Notes on a designed minibinder for an endonuclease/exonuclease/phosphatase domain protein

The target is an endonuclease/exonuclease/phosphatase domain-containing protein from Ancylostoma ceylanicum.

Target sequence: MRVVKDHNVAKTRIATLNVGTLTGRSCELAAALEHRRMDLCAVQETRWSGNKSKDIGHGFKVVYNGSPKTRNGVGIVVSQRFRDSIAEVQRFNDRLMKVVITTAEQRIHFFSAYAPQTGCCEQMKDDFWMLLDEKTSEVPMEDTYRGAISYCKTFDLLFLRQKPMRCSALLTGE

Starting binder sequence: EDYVNVILLFEGKPIHFRLPDSDLADFAKKISDALSSGSSVVITDSKGERYEISQKDGDIHIEKL

Computed backbone of the complex, before any changes:
Amino acid sequence: MRVVKDHNVAKTRIATLNVGTLTGRSCELAAALEHRRMDLCAVQETRWSGNKSKDIGHGFKVVYNGSPKTRNGVGIVVSQRFRDSIAEVQRFNDRLMKVVITTAEQRIHFFSAYAPQTGCCEQMKDDFWMLLDEKTSEVPMEDTYRGAISYCKTFDLLFLRQKPMRCSALLTGE
Amino acid sequence: EDYVNVILLFEGKPIHFRLPDSDLADFAKKISDALSSGSSVVITDSKGERYEISQKDGDIHIEKL
Repeated sequence: MRVVKDHNVAKTRIATLNVGTLTGRSCELAAALEHRRMDLCAVQETRWSGNKSKDIGHGFKVVYNGSPKTRNGVGIVVSQRFRDSIAEVQRFNDRLMKVVITTAEQRIHFFSAYAPQTGCCEQMKDDFWMLLDEKTSEVPMEDTYRGAISYCKTFDLLFLRQKPMRCSALLTGE
Repeated sequence: EDYVNVILLFEGKPIHFRLPDSDLADFAKKISDALSSGSSVVITDSKGERYEISQKDGDIHIEKL
């Protein structure tokens, strides 16, 4: 797992994990995230159905979205530090969701995505990538977005758009 | 133009990219298409090193060129 830190006081550590199933494994995940001091983790292939939230131990809460008809399912695990700062949960479908975290210092849009596999039709694939593009493009310039896309259990893509400086001026930078 | 930092993780090994924000979905889709079609894609990381991503017999392969 990889963490990208900005220069602001409130550093946020992110991770991603394609779990394959979260049934019977959520406590193990919570312990691992606690050990690594993770704040947000995108999870995919949860195989949990419904549009709910659940405590998974060590102060972590998972918000998730899944269908009983599919083996998909996405979720976002939120640490105790941030779980009371969730301003919004958007569950687009069983392959894409986000949470918005608002603290005194920043507003973070965090995405969990599960890319369509070989067996999906071309329209479903096109719809997924168009939706991702739309939803990341909608994030206000003054906010940050971060997240992860899982292609399979061993191949993921993390992405991070950092906020420019916290002042009223926009600056080019890392 | 805003930029997004991208990290590809394969079996825990990271490859770093920096893209225009507007290119994120297209970049990710190209990788997905290569994996789905059984073809390959060549990508260049932020240091100029080239990698080939492919899928063979259900297994993903990433090879530094």

Every structure and every outcome in these notes was computed; none was measured in an assay.

In the F10H/A25V/S36N variant, recognition of the target was predicted to improve over the starting design, so all three mutations were kept. Binder residue 10 sits on strand 1, where F10 had lain against the target's F155; H10 kept that contact and added T154. On helix 1, A25 had touched only D133, while V25 also reached W129 and L132. Farther along the helix, S36 had made little contact, whereas N36 formed hydrogen bonds with T118 and with the backbone of P116 and T118. A polar amide probably suited this loop better than the shorter serine, though the round did not separate the three changes.

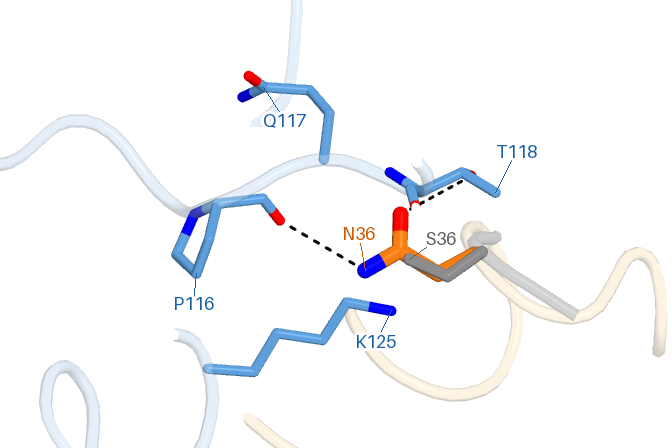
S36N in close-up, with the old side chain in gray, the new one in orange and the target's P116, Q117, T118 and K125 in blue. Only one of the repeated predictions is pictured each time, with dashes for its possible hydrogen bonds; the description keeps to bonds found in a majority of the models.

K29L/I31L/I60N, applied to this binder, was predicted to yield a looser binder of the target than the best design so far, and none of it was kept. On helix 1, L29 still lay against W129, and L31 still touched Y151 and F155, as the original residues had. On strand 5, I60 had rested on C152 and F155, but N60 kept only F155. Putting a polar amide where a greasy side chain had met an aromatic ring may have been part of the cost.

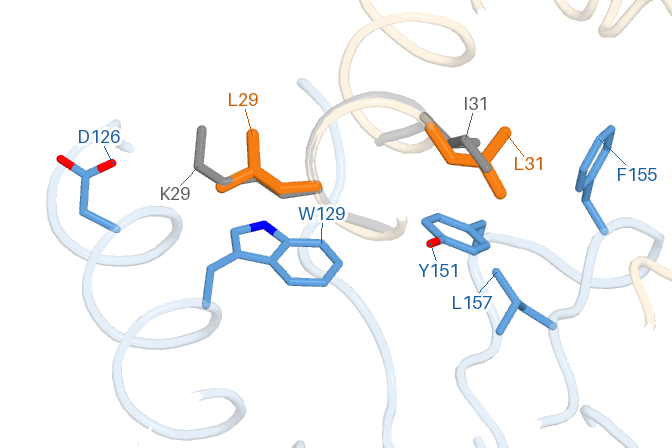
K29L and I31L on the binder's helix 1, near the target's D126, W129, Y151, F155 and L157.

With V4N/H10M/L35M, binding was predicted to weaken, and the best design so far stayed as it was. V4, on strand 1, had packed against the target's F159, L160 and R161. N4 gave up F159 and the side of L160, gaining hydrogen bonds to Y145 and to the backbone of R161. M10 lost the T154 contact that H10 had made, while M35, on helix 1, still covered Y151 and F155. The likeliest weak point was the polar N4 in a largely hydrophobic spot, where its new hydrogen bonds seem not to have repaid the lost packing.

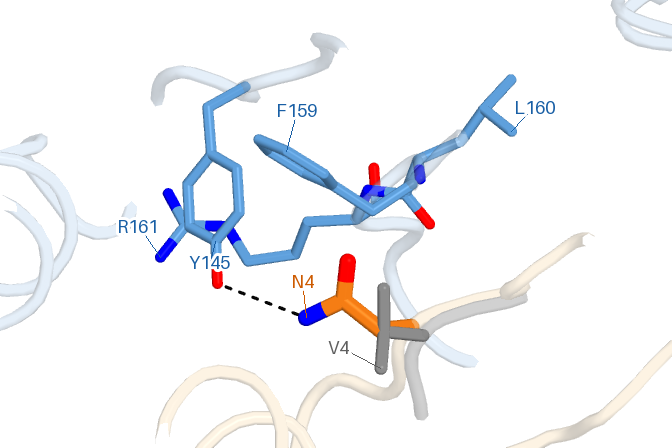
V4N on the binder's strand 1, beside the target's Y145, F159, L160 and R161.

Introduce L8I/I31V/S37G and what you got was a predicted improvement in binding; all three mutations joined the best design so far. I8, on strand 1, met F155 and L157 just as L8 had, and V31, on helix 1, still met Y151 and F155. Residue 37 lies in the loop after the helix and had no steady contact with the target either before or after. N36 even lost some of its hydrogen bonds to the 116–118 loop. The contacts therefore do not explain the gain.

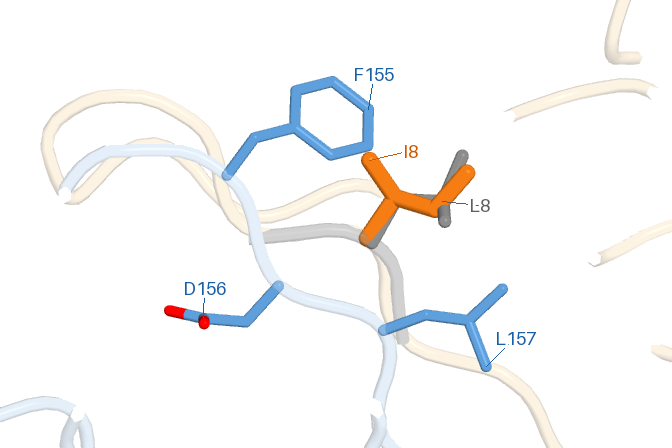
L8I on the binder's strand 1, facing the target's F155, D156 and L157.

In the D2M/D21E/I60P variant, recognition of the target was predicted to improve over the best design so far, and the three mutations were carried forward. D2, near the start of the chain, had made only slight contact with R161 and P164; M2 packed against both and against M141. On helix 1, E21 kept D21's hydrogen bond to Y145 and its salt bridge with R161. P60, on strand 5, touched C152 as well as F155. Keeping a negative charge opposite R161 was probably sensible, but the round cannot say which mutation helped.

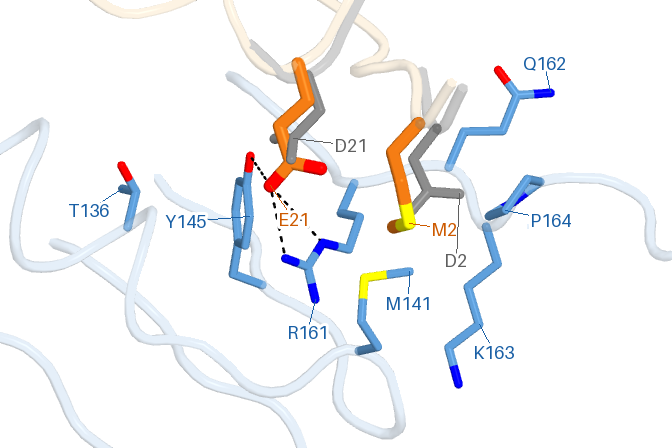
D2M and D21E on the binder, with the target's T136, M141, Y145, R161, Q162, K163 and P164.

I7A/L9Q/I53V, applied to this binder, was predicted to yield a binder equivalent to the best design so far, which was left unchanged. Residues 7 and 9 are on strand 1. A7 lost the side-chain contact I7 had made with the target's V4, and Q9 gave up V4 and L158 while keeping R2. Both positions still formed their backbone hydrogen bonds, to L158 and D156. On strand 4, V53 touched F155 as I53 had. The retained backbone pairing may be why the smaller and more polar side chains were tolerated.

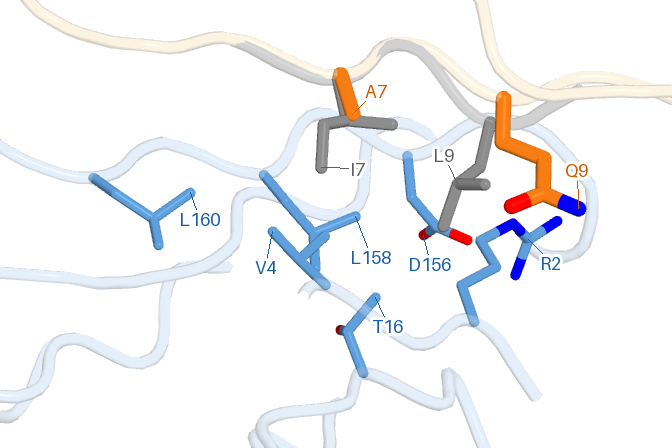
I7A and L9Q on the binder's strand 1, near the target's R2, V4, T16, D156, L158 and L160.

With M2S/L9M/S32A, binding was predicted to hold steady, and the mutations were not adopted. M2 had packed against M141, R161 and P164, yet S2 made only slight contact with M141. M9 lost the side-chain contacts of L9 with R2, V4 and L158 but kept the backbone hydrogen bond to D156. On helix 1, A32 still met W129 and Y151. The lost contacts at residues 2 and 9 were presumably worth little, or were offset in ways the contacts do not show.

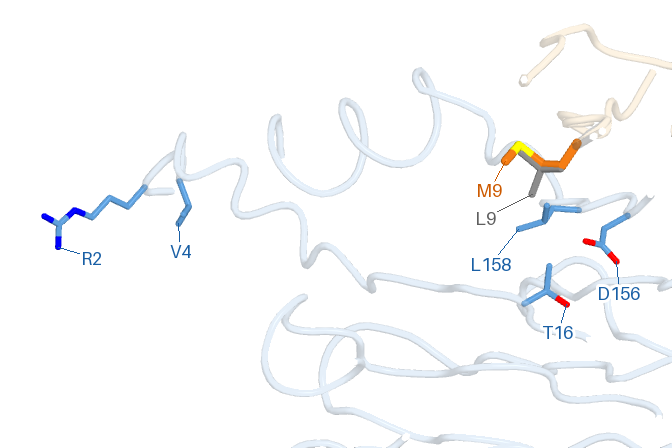
L9M on the binder's strand 1, near the target's R2, V4, T16, D156 and L158.

Introduce N5H/I8D/P60Y and what you got was a large predicted decline in binding, so the best design so far stood. N5 had paired through its backbone with L160; H5 paired with L158 instead, a sign that the strand had moved along the target. I8 had sat against F155 and L157, but D8 kept only F155. Y60 gained a hydrogen bond to T154 while still touching F155. A negative charge at residue 8, facing hydrophobic neighbors, is the most plausible source of trouble.

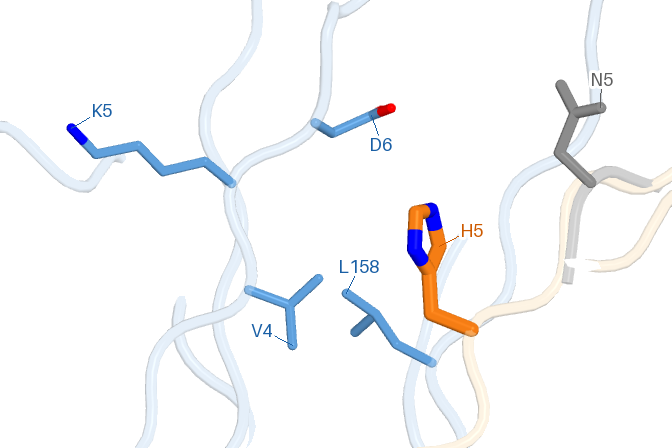
N5H, with the old binder laid onto the new pose, and the target's V4, K5, D6 and L158.

In the L24Y/A28E/L35F variant, recognition of the target was predicted to be far poorer than in the best design so far, and all three helix 1 mutations were dropped. Before the change, L24 touched F159, A28 lay against W129 with its backbone hydrogen bonded to Y151, and L35 covered Y151 and F155. The model gave no trustworthy placement for the new variant, so its contacts cannot be compared. Placing a charged glutamate where a small alanine had met W129 may have contributed.

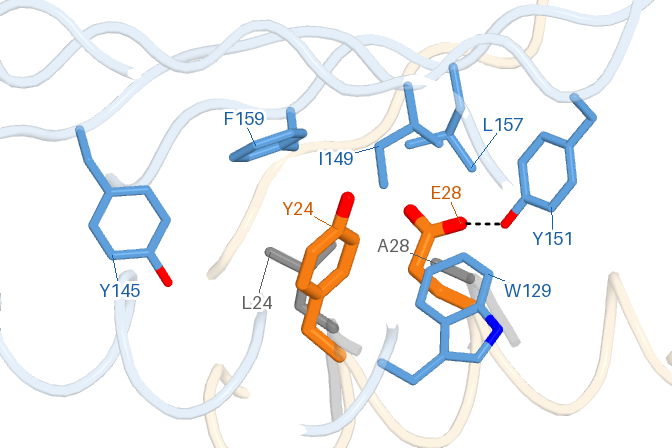
L24Y and A28E on the binder's helix 1, with the target's W129, Y145, I149, Y151, L157 and F159.

L24M/F27W/A28G, applied to this binder, was predicted to yield a looser binder than the best design so far, and was set aside. M24 still met F159 and W27 still met L157, so those two helix positions kept their main partners. G28 kept the backbone hydrogen bond to Y151 but lost A28's contact with W129. Glycine has no side chain to offer that ring, which may account for some of the loss.

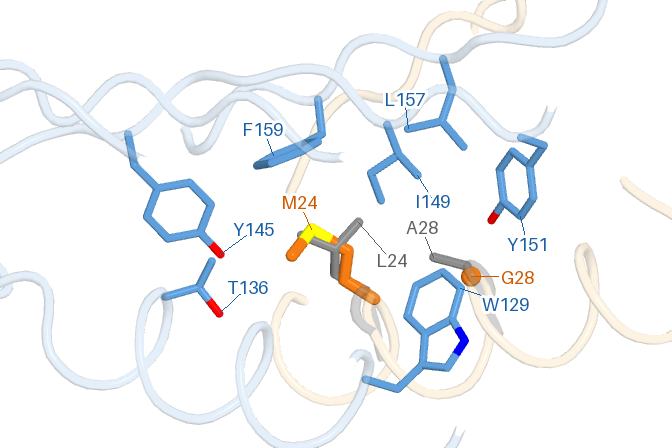
L24M and A28G on the binder's helix 1, with the target's W129, T136, Y145, I149, Y151, L157 and F159.

With M2Y/N5D/L35V, binding was predicted to hold steady, and the best design so far was not replaced. Y2 kept M2's contacts, added K163 and formed a hydrogen bond to the backbone of M141. D5 kept the backbone pairing with L160 and added a hydrogen bond to Q162. V35 still touched Y151 and F155. The extra polar contacts brought no predicted gain, perhaps because the smaller V35 gave some packing back.

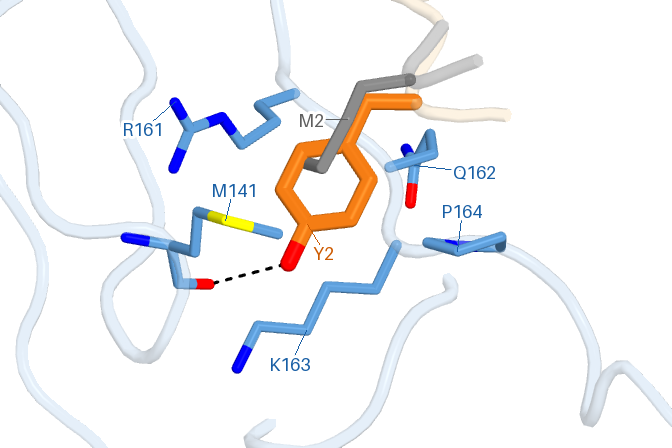
M2Y near the start of the binder, with the target's M141, R161, Q162, K163 and P164.

Introduce N5E/E11N/S32W and what you got was no predicted shift in binding; again nothing was carried forward. E5 kept the backbone pairing with L160 and gained a hydrogen bond to Q162. N11, in the loop after strand 1, kept E11's backbone bond to T154. The large W32 still met W129 and Y151, and added P116, K125 and a hydrogen bond to the backbone of P116. Elsewhere, K29 lost its salt bridge with D126 and V25 lost W129, so gains and losses may have cancelled.

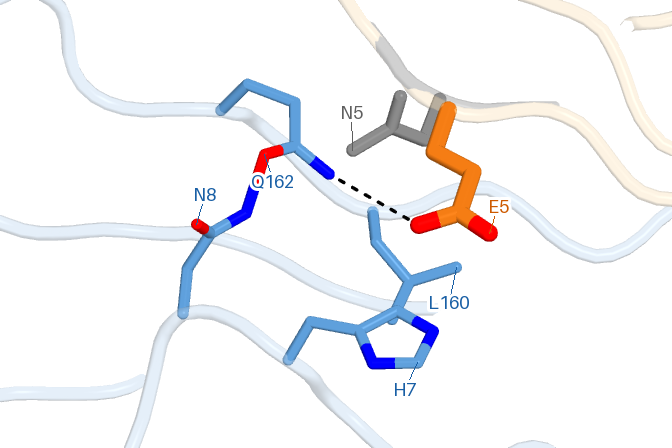
N5E on the binder's strand 1, near the target's H7, N8, L160 and Q162.

In the V6I/A28F/L35Y variant, recognition of the target was predicted to be poorer than in the best design so far, which was retained. I6, on strand 1, added F159 to V6's contact with L157. F28 reached W129, L132, I149, L157 and F159, far more than A28 had, and kept the backbone bond to Y151. Y35 swapped F155 for C152. Meanwhile the E11 backbone bond to T154 and the K29 salt bridge with D126 disappeared. The bulk of F28 may have gained local contact at the expense of fit elsewhere.

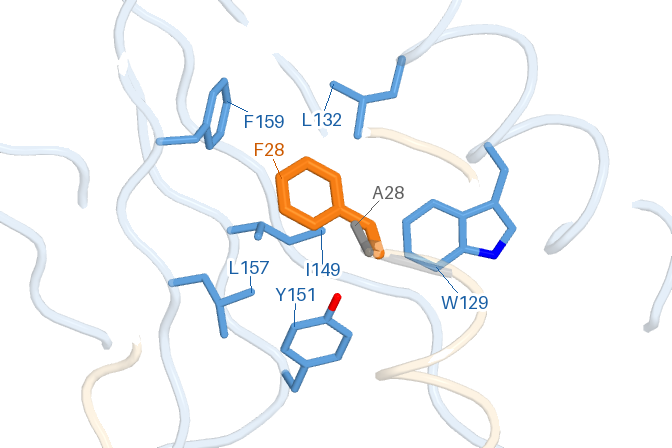
A28F on the binder's helix 1, with the target's W129, L132, I149, Y151, L157 and F159.

M2S/Y3K/K29E, applied to this binder, was predicted to yield a binder equivalent to the best design so far, and was not adopted. S2 lost nearly all of M2's packing. K3, on strand 1, lost Y3's backbone pairing with Q162. On helix 1, K29 had formed a salt bridge with D126, whereas E29 put a second negative charge near it, though it still touched W129. Like charges should repel, so the steady result is not explained by the contacts.

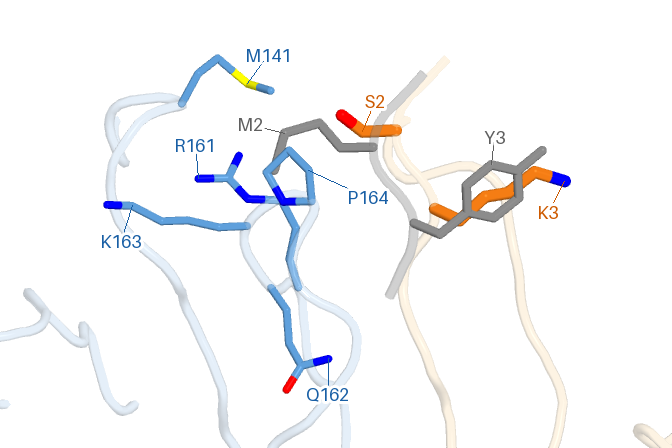
M2S and Y3K on the binder, near the target's M141, R161, Q162, K163 and P164.

With V6L/A28V/P60D, binding was predicted to weaken greatly, and the best design so far remained in place. L6 met both L157 and F159. V28 kept W129 and the backbone bond to Y151 while adding I149 and L157. D60 hydrogen bonded to T154 and still touched F155, but lost P60's contact with C152. A charge at residue 60, beside an aromatic ring, is one plausible cause; the added contacts at residues 6 and 28 clearly did not rescue the variant.

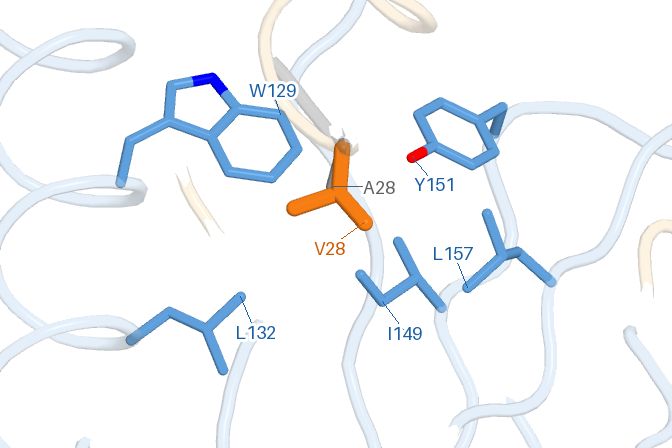
A28V on the binder's helix 1, with the target's W129, L132, I149, Y151 and L157.

Introduce V4I/I8F/H10N and what you got was a predicted decline in binding, so these strand 1 mutations were discarded. I4 kept Y145, F159 and L160 and added R161. F8 kept F155 and L157. N10 lost T154 but kept F155, while E11 lost its backbone bond to T154 and V31 lost F155. The larger F8 may have disturbed the neighboring packing, though the round did not isolate it.

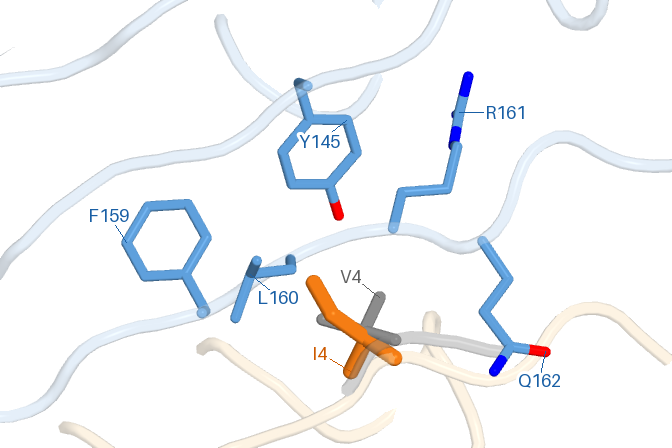
V4I on the binder's strand 1, with the target's Y145, F159, L160, R161 and Q162.

In the N5L/L9E/E21R variant, recognition of the target was predicted to be poorer than in the best design so far, and the mutations were rejected. L5 kept N5's contacts with L160, and E9 gained a salt bridge with R2. R21 lost E21's hydrogen bond to Y145 and its salt bridge with R161, though it hydrogen bonded to the backbone of T136. Setting one positive charge near another, at R21 and R161, probably hurt.

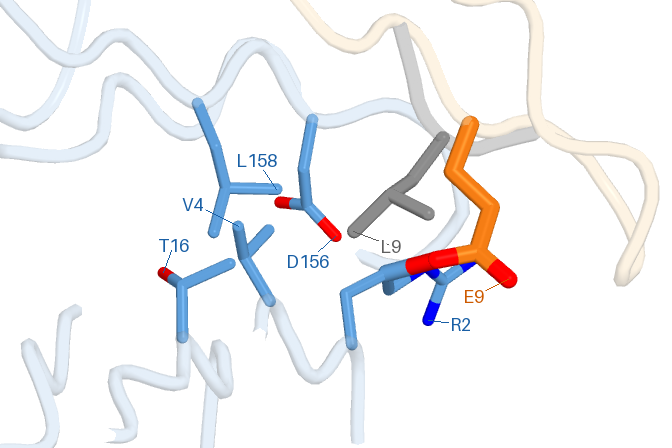
L9E on the binder's strand 1, near the target's R2, V4, T16, D156 and L158.

E21I/L24I/A28S, applied to this binder, was predicted to yield a much looser binder than the best design so far, and was not kept. I24 still touched F159, and S28 kept both W129 and the backbone bond to Y151. I21 packed against R161 but lost E21's salt bridge with it and the hydrogen bond to Y145. Replacing the acid with an uncharged side chain is a likely contributor, although all three changes came together.

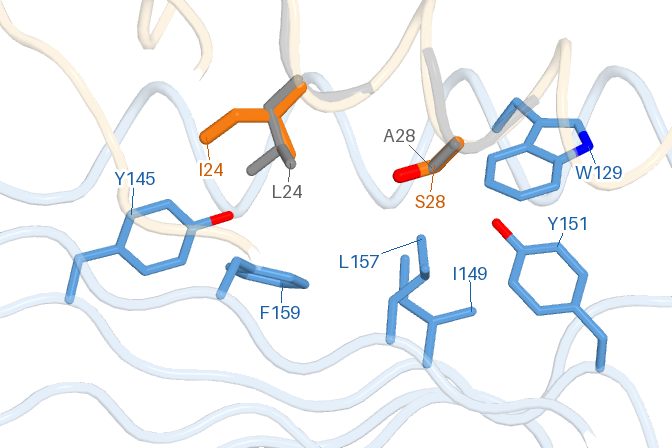
L24I and A28S on the binder's helix 1, with the target's W129, Y145, I149, Y151, L157 and F159.

The overall best was therefore the design that first carried D2M/D21E/I60P, on top of L8I/I31V/S37G and F10H/A25V/S36N. It was predicted to bind far better than the starting design.

Final binder sequence: EMYVNVIILHEGKPIHFRLPESDLVDFAKKVSDALNGGSSVVITDSKGERYEISQKDGDPHIEKL

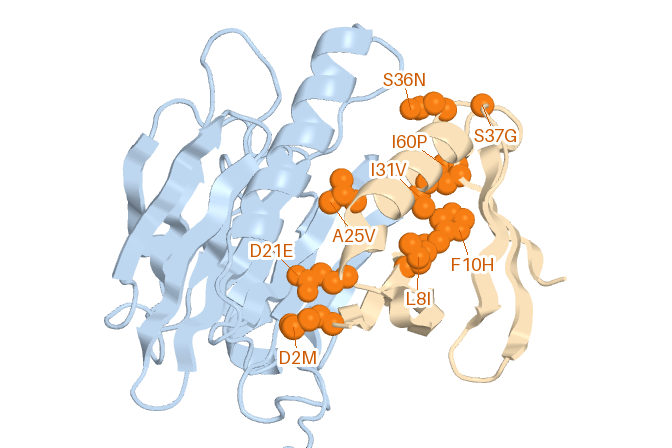
The whole final complex, with the target in pale blue, the binder in pale orange and the side chains that differ from the start as orange spheres.

What do the predictions favor against this target? First, a binder strand that pairs by backbone with the target's 154–162 strand, through residues 3, 5, 7, 9 and 11. Several side chains there seemed flexible: residue 5 accepted D or E, and residue 9 accepted Q or M, without a predicted loss. Between them, residues 4, 6 and 8 face hydrophobic ground around F155, L157 and F159 and favor modest aliphatic side chains. N or I at residue 4, I or L at residue 6, and D or F at residue 8 all appeared in weaker variants.

On helix 1, residue 28 favors alanine: E, G, F, V and S each came in a losing combination, though never alone. Residue 21 favors an acid facing R161 and Y145, and residue 24 favors leucine against F159. Residue 31 did well as valine, and residue 35 wants an aliphatic side chain, with L and V both acceptable, against Y151 and F155. On strand 5, proline at residue 60 is the safer choice beside F155, since N, Y and D all came with losses. Residues 2 and 32 tolerated quite different side chains, so they look less decisive. The main things to avoid are charge in the hydrophobic patch, a positive charge near R161, and the assumption that more contacts must mean tighter predicted binding. Since mutations were always tested in groups, each of these preferences remains provisional.